Scientist: The target is an outer membrane protein beta-barrel domain-containing protein from Arcobacteraceae, with this sequence: MKKLTKLAIVTSALALNLSAQNVTDYHIGVSSAKVLEKDFTEVNVGYGVNWYTQSDIYVGIVIEFAYGNVDLEDGKSADVFSSNADLKLGYSMFDNNLALYAIGSGALQSVDTMNGAGFGYGAGVDYRFTKNFAMNLEYKTYDMTSDKMPNYTYEKINTNFKYTF

The starting design is an 87-residue minibinder: SKELLKRILKAAKNNLNFIQEVQEKTKKKIKEVEKKLDEMEKNGDDDEEKEDKLEIKLVILIIILIALQIIEFFQKKLIKAIEQALQ

In silico complex, binder last:
């Protein structure tokens, strides 16, 4: 019990002690993705909150949805819908116009009606070219577990356009 | 096209059901871990390693549940937006 209380306090303090600029954005983009060893294209949309500290530490939290259609074996195809939450941790440069970051992520994915969930990691770069517009390039890979499919890897390279408000 | 939006909508709703199922499983696991910790306190079980593992598991499960609830919130907004576009 005492350690649970300490963990809760540390987690809450970390969330509350990020100082300086708070930037929220929407994004839309595309990804080159792979599920069940098959390549396909996704469209991504998402919402993020970003914090930049005085020591050039970058933190981001993102909710993202992705949709695509993958061609499977024997001429079959499947609609793939993915929902993920990302935590980004990295370093910013040039007045926060460039950020390099690692990504931790959880994903819930439906391949038609067959469901998978997993955790993943990745890395990315974010470049801001105006106060309202930025782009990122990200790589993420997830180890997915499913009741109806063999365990599989979900892997993607994202290119997203971001609008900051 | 309207046909593409209908496919996205169906996929999003199927995935939302999955998210809700995982939320319920996560709530159940949280209750199970809380019960084990309460039983350890009642029985005077002072196994520090076991207690530490259970406490870490509980924090992780709570973080997962919060993330699932946030995902559900935004996914419902996305679904509503697609439904409105199809009217």
């Amino acid at each position: 019990m005492k350690k649970l209380t300490k963990l809760a306090i540390v987690t809450s303090a970390l969330a509350l002690n990020l100082s300086a600029q708070n930037v929220t954005d929407y994004h839309i983009g595309v990804s080159s993705a792979k599920v069940l060893e098959k390549d396909f294209t996704e469209v991504n949309v998402g919402y993020g909150v970003n914090w930049y500290t005085q020591s050039d530490i970058y933190v981001g939290i993102v909710i993202e949805f992705a949709y695509g259609n993958v061609d499977l074996e024997d001429g079959k195809s499947a609609d793939v819908f993915s929902s993920n939450a990302d935590l980004k941790l990295g370093y910013s440069m040039f007045d926060n116009n460039l950020a390099l970051y690692a990504i931790g992520s959880g994903a819930l994915q439906s391949v038609d009606t067959m469901n998978g969930a997993g955790f993943g990691y990745g890395a990315g770069v974010d470049y801001r070219f105006t106060k309202n517009f930025a782009m990122n390039l990200e790589y993420k890979t997830y180890d997915m577990t499913s009741d109806k499919m063999p365990n599989y890897t979900y892997e993607k390279i994202n290119t997203n356009f971001k609008y900051t408000f | 096209s309207k046909e593409l939006l209908k496919r996205i909508l169906k996929a999003a709703k199927n995935n939302l059901n999955f998210i809700q199922e995982v939320q319920e499983k996560t709530k159940k696991k949280i209750k199970e871990v809380e019960k084990k910790l309460d039983e350890m306190e009642k029985n005077g079980d002072d196994d520090e390693e076991k207690e530490d593992k259970l406490e870490i598991k509980l924090v992780i499960l709570i973080i997962i549940l919060i993330a699932l609830q946030i995902i559900e919130f935004f996914q419902k907004k996305l679904i509503k937006a697609i439904e409105q576009a199809l009217q």

Where do they meet?

Colleague: Mostly on the target's strands. The binder's first helix lies across target Tyr67, Phe81 and Leu108. Its second helix covers target Tyr47, Ile63 and Phe65 and also reaches the target's N-terminal helix. These structures are computer models, and every binding outcome is predicted from them rather than measured. Each variant is built on, and compared with, the best design so far, called the parent.

Scientist: Binder Arg7 forms a salt bridge with target Asp79, and binder Val59 rests against target Leu7. Were the binder to carry p.Arg7Lys and p.Val59Met, how would it fare?

Colleague: Likely worse than the parent. Lys7 only grazes target Tyr67 and Asp79, and Met59 finds no lasting partner. Lysine keeps the charge but may lack the reach of arginine's guanidinium group. Either lost contact could account for the decline.

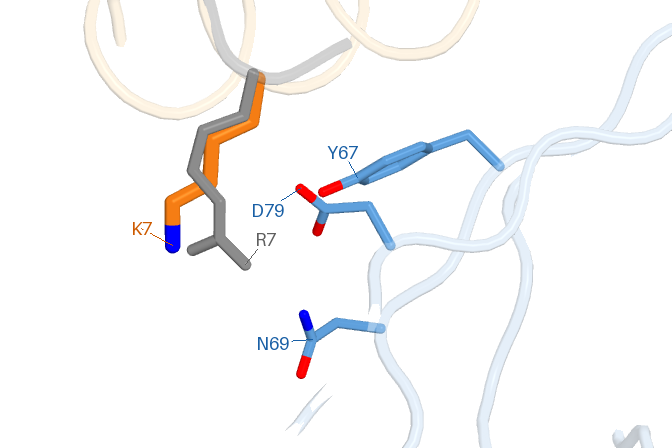
The p.Arg7Lys substitution near target Tyr67, Asn69 and Asp79, with the old side chain gray, the new one orange and target residues blue. These views use one predicted model apiece and draw its polar contacts as dashes; only those that persist from model to model count as bonds in the text.

Scientist: Binder Val22 touches target Leu108, and binder Glu55 lies against target Lys3. Is the variant with p.Val22Ala and p.Glu55Asp worse at binding than the parent?

Colleague: Yes, it is predicted to be worse. Ala22 hardly reaches target Leu108, and Asp55 holds no consistent contact. Both side chains are shorter, which plausibly loosens the fit, though their effects cannot be separated here.

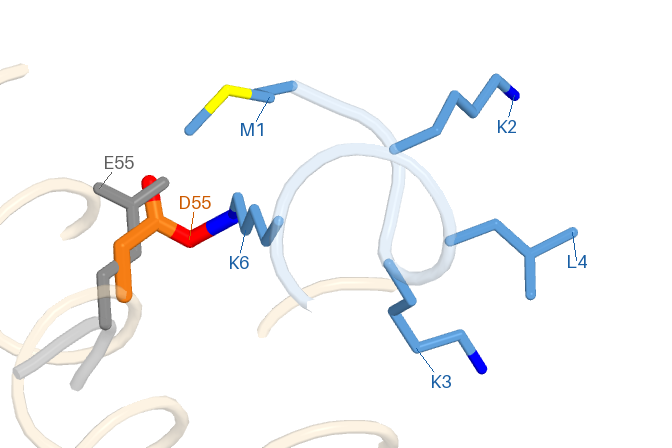
The p.Glu55Asp substitution beside target Met1, Lys2, Lys3, Leu4 and Lys6.

Scientist: Consider p.Ala12Leu, in the first helix, where the alanine sits against target Phe81. Does it raise, lower or preserve binding?

Colleague: It lowers predicted binding sharply. Leu12 still meets that ring, but binder Val22 and Leu68 lose target Leu108, and binder Phe74 loses target Ile63. Alanine probably permits a close approach, whereas a larger side chain props the binder away from contacts elsewhere.

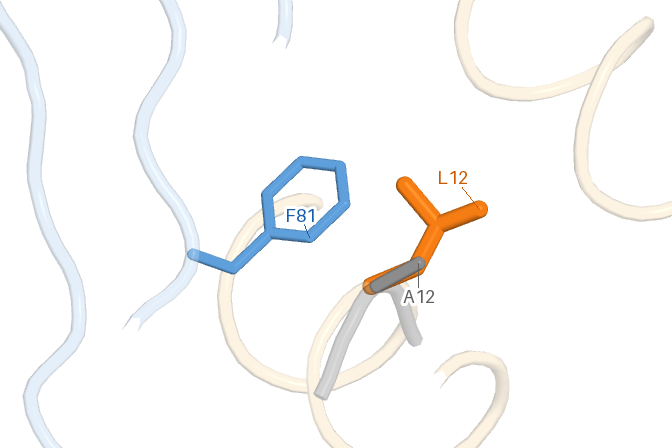
The p.Ala12Leu substitution next to target Phe81.

Scientist: Take p.Ala12Phe with p.Val59Ser, at the positions touching target Phe81 and Leu7, respectively. Does this variant bind more tightly or more loosely?

Colleague: Much more loosely, by prediction. The binder cannot be placed reliably, so its new contacts are unknown. Crowding at position 12 would agree with the leucine result, but serine also removes a hydrophobic side chain from the second helix.

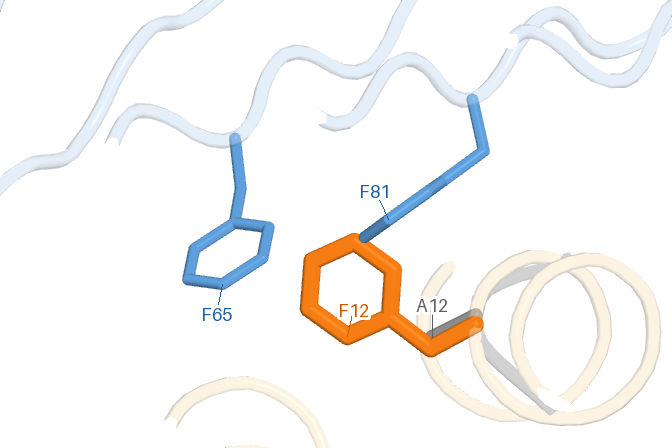
The p.Ala12Phe substitution, overlaid on the parent's pose, with target Phe65 and Phe81.

Scientist: Binder Lys2, at the start of the first helix, has no stable contact with the target. What would you anticipate from p.Lys2Arg?

Colleague: Essentially no change in predicted binding, so the parent stays. Arg2 finds no regular partner either. Exchanging one positive side chain for another away from the interface presumably matters little.

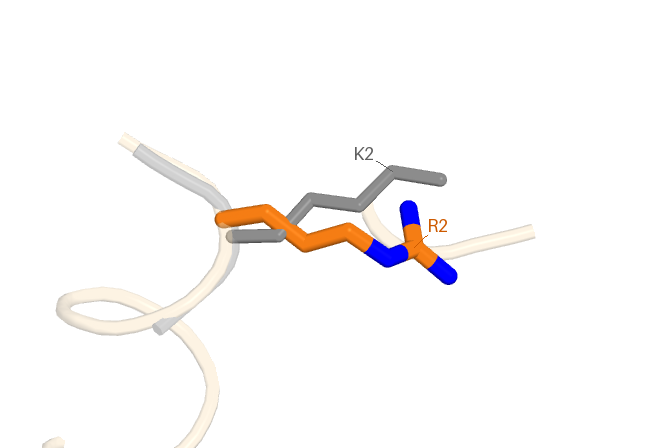
The p.Lys2Arg substitution, with no target residue near enough to show.

Scientist: Binder Leu58, in the second helix, just brushes target Leu4. How would a binder carrying p.Leu58Met fare?

Colleague: Likely on par with the parent, which is retained. Met58 makes no persistent contact, but the leucine seems to offer little to lose.

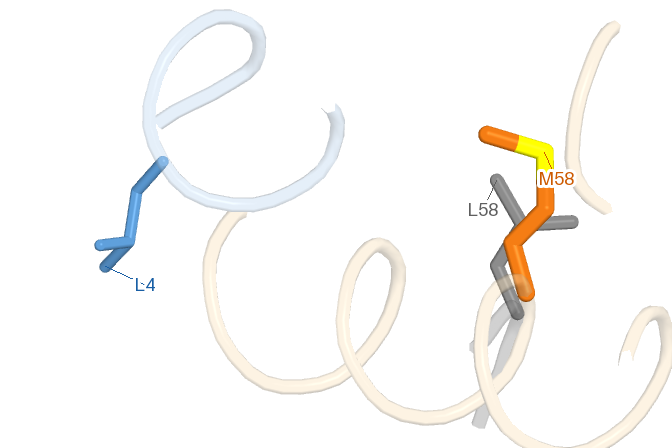
The p.Leu58Met substitution near target Leu4.

Scientist: Binder Asn15 leans on target Phe81 and hydrogen-bonds to target Ser83, Ser110 and the backbones of Phe81 and Leu108. Is p.Asn15Tyr, together with p.Glu55Asp at the contact with target Lys3, worse than the parent?

Colleague: Yes, modelled binding is worse. Tyr15 spreads over target Phe81, Ser82 and Leu108 through Ser110, and hydrogen-bonds to Ser83 and Leu108, but the bonds to Phe81 and Ser110 disappear. Asp55 only skims target Met1. Some contacts appear elsewhere, while binder Ala11, Phe18 and Ile19 lose target Tyr67, Ala117 and Leu108, respectively. The ring may be too large for this polar site, though its effect is not isolated.

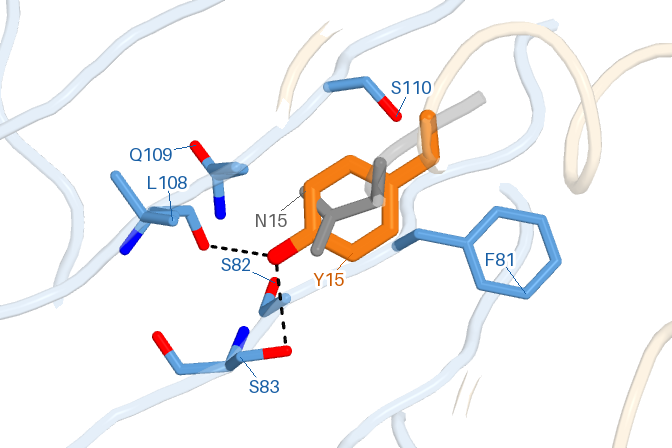
The p.Asn15Tyr substitution among target Phe81, Ser82, Ser83, Leu108, Gln109 and Ser110.

Scientist: Consider p.Phe74Met, where the binder's second helix covers target Tyr47, Ile63 and Phe65. Does binding rise, fall or hold?

Colleague: It is predicted to hold, and the parent is unchanged. Met74 covers the same residues, and binder Gln75 gains contact with target Phe81. This patch apparently accepts a flexible hydrophobic chain in place of a ring.

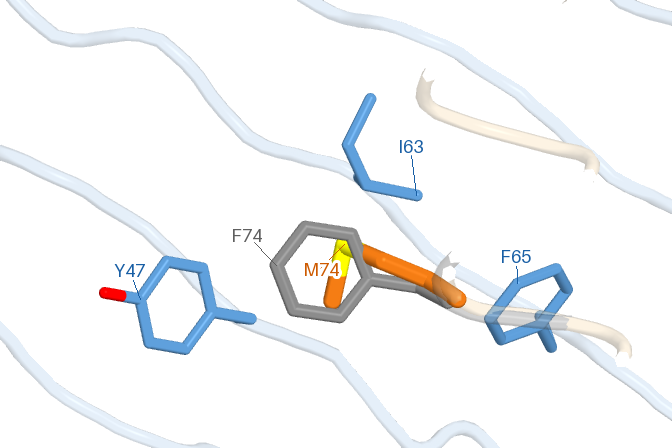
The p.Phe74Met substitution against target Tyr47, Ile63 and Phe65.

Scientist: Binder Leu4 lightly touches target Tyr67, and binder Leu78 rests on target Phe65. With p.Leu4Glu and p.Leu78Tyr, is binding tighter or looser?

Colleague: It is predicted to be far looser, with no dependable arrangement of the complex to inspect. A charge beside an aromatic surface or a bulkier residue against target Phe65 could be responsible, but both ideas are conjecture.

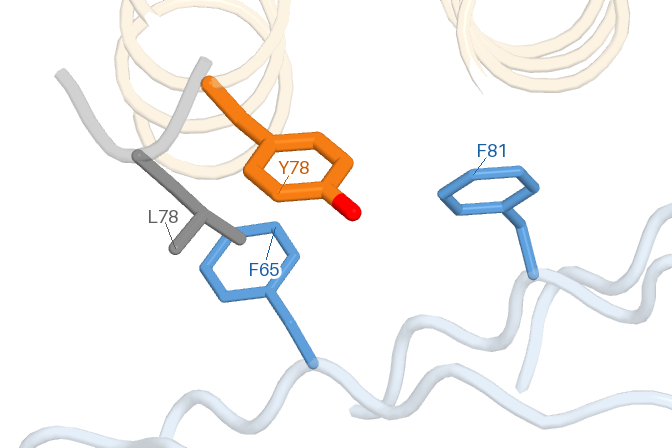
The p.Leu78Tyr substitution beside target Phe65 and Phe81.

Scientist: Binder Phe18, in the first helix, lies over target Leu108, Asn115, Gly116 and Ala117, while binder Leu58 grazes target Leu4. What would you expect from p.Phe18Ser with p.Leu58Ile?

Colleague: A large decline in computed binding. The variant's position on the target is too uncertain to assign contacts. Small target residues such as glycine and alanine leave room for a ring to lie flat, and serine probably cannot fill that space. The isoleucine may contribute too.

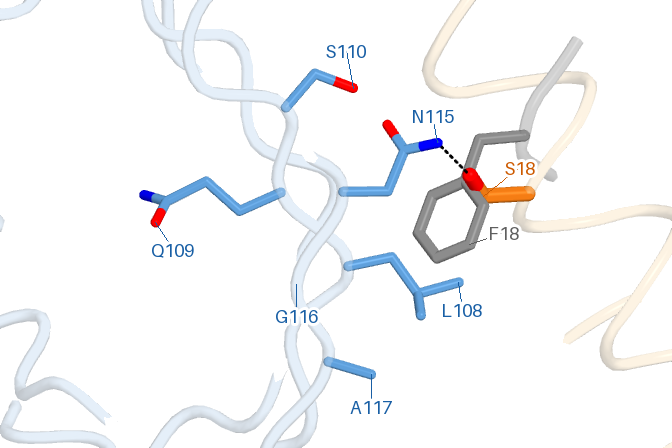
The p.Phe18Ser substitution with target Leu108 through Ser110 and Asn115 through Ala117.

Scientist: Binder Asp52 forms a salt bridge with target Lys3. Were the binder to carry p.Asp52Gln along with p.Phe18Ile, replacing that same ring, how would it compare?

Colleague: Likely far worse than the parent, again without a trustworthy placement. Branched isoleucine is hydrophobic but offers no flat face, and neutral glutamine cannot form a salt bridge. Either could matter.

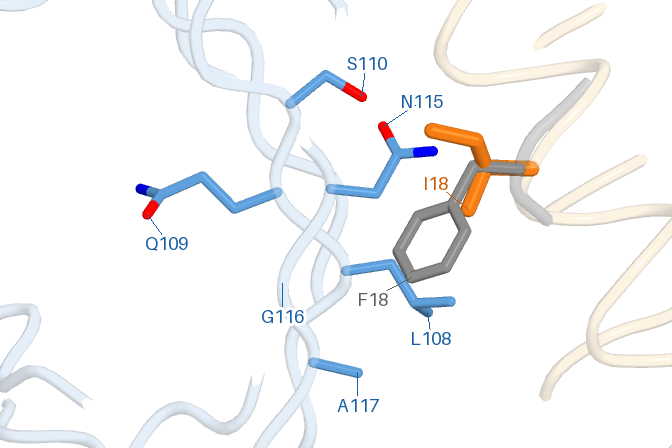
The p.Phe18Ile substitution, overlaid on the parent's pose, near target Leu108, Asn115, Gly116 and Ala117.

Scientist: Is p.Phe18His alone, on that patch around target Leu108 and Gly116, worse than the parent?

Colleague: Yes, far worse in the prediction. His18 keeps target Leu108 and Asn115 and hydrogen-bonds to the Gly116 backbone, but no longer lies snugly over Gly116 and Ala117. Binder Leu68 also loses target Leu108. This single substitution suggests that the patch needs a broad nonpolar face, which a hydrogen bond does not replace.

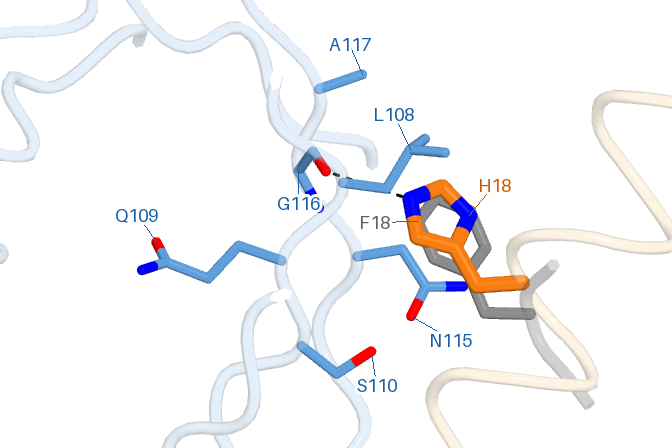
The p.Phe18His substitution near target Leu108, Asn115, Gly116 and Ala117.

Scientist: Consider p.Ala12Leu with p.Glu41Asn. Binder Ala12 touches target Phe81, while binder Glu41 has no regular target partner. Does the pair raise, lower or preserve binding?

Colleague: It greatly lowers expected binding. Leu12 stays on target Phe81, and Asn41 remains unengaged. Binder Ile71 gains target Phe65, but binder Leu68 and Phe74 again lose target Leu108 and Ile63, respectively. The resemblance to p.Ala12Leu alone points to crowding by the leucine.

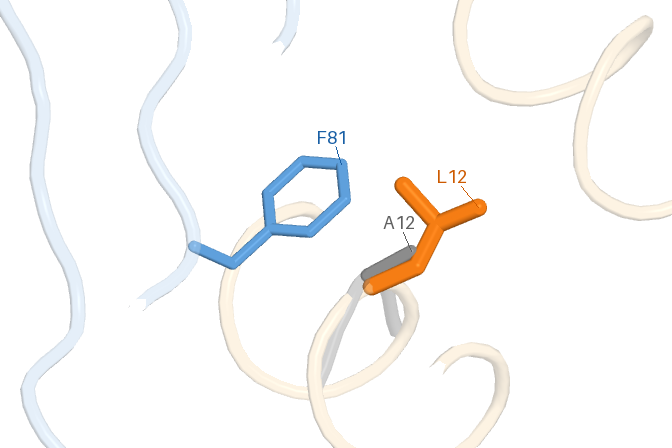
The p.Ala12Leu substitution beside target Phe81.

Scientist: Binder Ile8 sits against target Tyr67, and binder Glu55 against target Lys3. Does the variant with p.Ile8Ala and p.Glu55Asp bind more tightly or more loosely?

Colleague: Neither; it is predicted to bind about as well, so the starting design remains the parent. Ala8 still reaches target Tyr67, Asp55 brushes target Lys2, and binder Val59 gains target Thr5. Both shorter residues seem tolerable. That hints that p.Val22Ala and p.Asn15Tyr drive the declines in their pairings with p.Glu55Asp, although compensation here is possible.

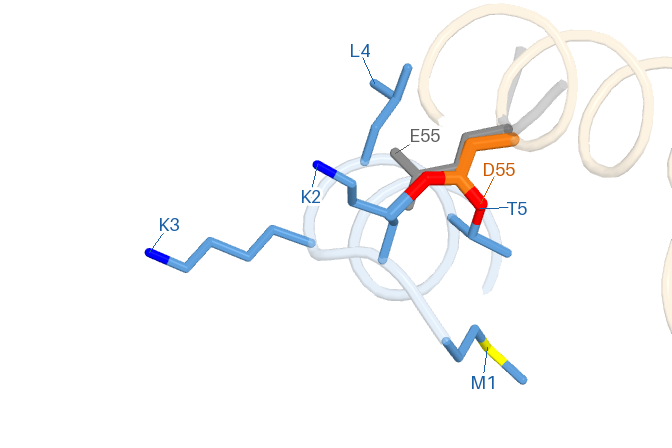
The p.Glu55Asp substitution alongside target Met1 through Thr5.

Scientist: Binder Ile70 touches target Ile63, and binder Phe74, a helical turn away, covers target Tyr47, Ile63 and Phe65. What would you anticipate from p.Ile70Glu with p.Phe74His?

Colleague: An improvement in predicted binding, and this variant becomes the parent. His74 keeps the phenylalanine's partners, while Glu70 has only a glancing contact with target Ile63. The contacts do not explain the gain. Polar residues may suit a partly exposed edge, but neither substitution can be credited alone.

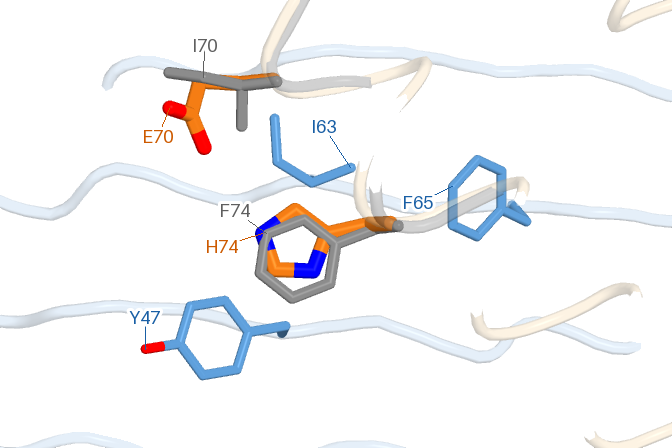
The p.Phe74His and p.Ile70Glu substitutions with target Tyr47, Ile63 and Phe65.

Scientist: Binder Ile19, in the first helix, leans on target Leu108. Were this parent to carry p.Ile19Thr, how would it fare?

Colleague: Likely better, so Thr19 joins Glu70 and His74 in the parent. It keeps the contact with target Leu108, while binder Leu58, Ile71 and Leu78 settle against target Leu4, Leu108 and Phe81, respectively. Threonine is branched like isoleucine but smaller, which may let the second helix sit closer.

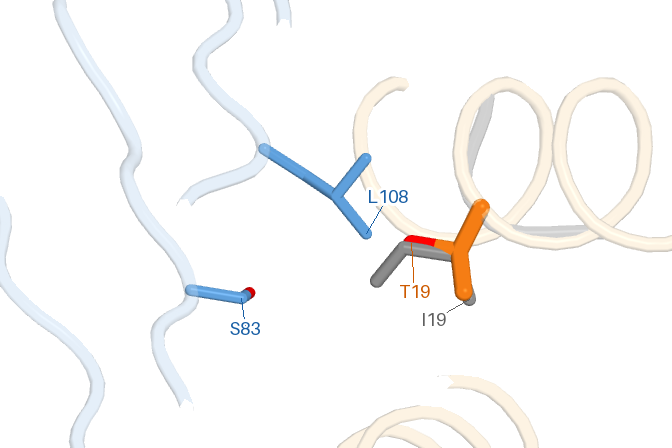
The p.Ile19Thr substitution near target Ser83 and Leu108.

Scientist: In this parent, binder Asn14 hydrogen-bonds to the backbone of target Asp112, and binder Val22 touches target Leu108. Is the variant with p.Asn14Lys and p.Val22Ile worse?

Colleague: Yes, its computed binding is worse. Lys14 keeps the backbone bond, but Ile22, despite being larger, scarcely meets target Leu108. Alanine also weakens that contact, so valine may be the best fit of the three, though a cost from the lysine cannot be excluded.

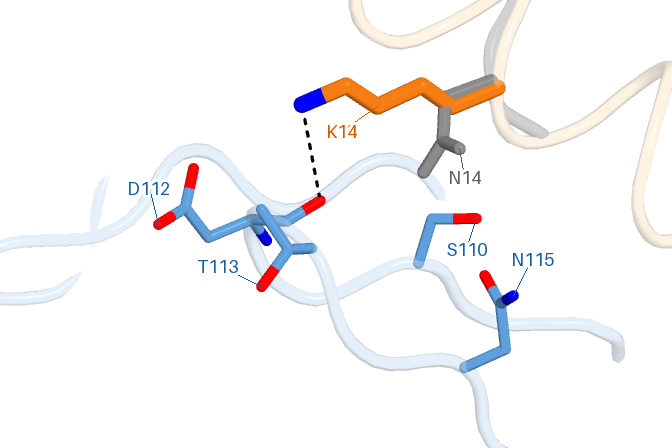
The p.Asn14Lys substitution among target Ser110, Asp112, Thr113 and Asn115.

Scientist: Consider p.Asn15Gln, where the asparagine links target Ser83, Ser110 and the backbones of Phe81 and Leu108. Does it raise, lower or preserve binding?

Colleague: It lowers predicted binding. Gln15 retains those hydrogen bonds, adds one to the backbone of target Ser83 and presses against target Leu108. However, binder Ala11, Val22 and Leu58 lose target Tyr67, Leu108 and Leu4, respectively. The extra methylene probably displaces the binder enough to outweigh the local gains.

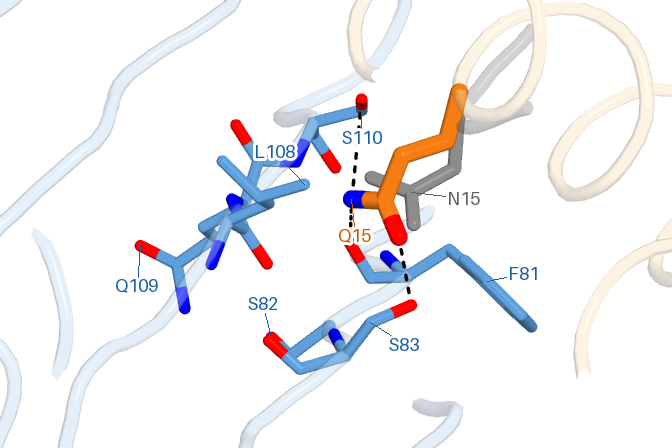
The p.Asn15Gln substitution with target Phe81 through Ser83 and Leu108 through Ser110.

Scientist: Which design is best overall?

Colleague: The one carrying p.Ile19Thr, p.Ile70Glu and p.Phe74His. It is predicted to bind far better than the starting design, and its interface is modelled with confidence. Its sequence is: SKELLKRILKAAKNNLNFTQEVQEKTKKKIKEVEKKLDEMEKNGDDDEEKEDKLEIKLVILIIILIALQEIEFHQKKLIKAIEQALQ

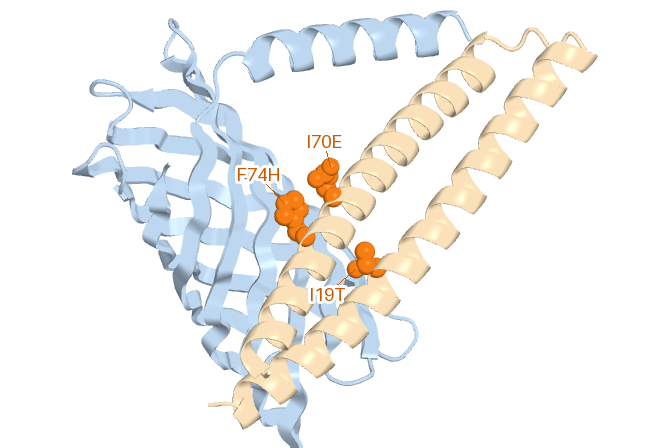
The whole final complex, with the target pale blue, the binder pale orange and the side chains that differ from the start as orange spheres.

Scientist: What does this target want from a binder?

Colleague: The predictions favor a closely fitted first helix. That means a small Ala12 against target Phe81, a compact Asn15 hydrogen-bonding across the strands, and the flat nonpolar ring of Phe18 over target Leu108, Gly116 and Ala117. Beside target Leu108, they prefer threonine to isoleucine at binder position 19. Binder Val22 and the salt bridge from binder Arg7 to target Asp79 also look worth keeping, though that evidence comes from paired substitutions.

On the second helix, the favored design keeps hydrophobic Leu68, Ile71 and Leu78 against the strands, with Gln75 bonded to target Ser83, while binder Asp52, Leu58 and Val59 meet the target's N-terminal helix. Binder position 74 accepts phenylalanine or methionine, and histidine there is favored in combination with Glu70.

Above all, the predictions argue against adding bulk at binder positions 12 and 15 or replacing the phenylalanine at 18. Even a substitution that gains a hydrogen bond is disfavored here when it comes with lost packing elsewhere along the helices.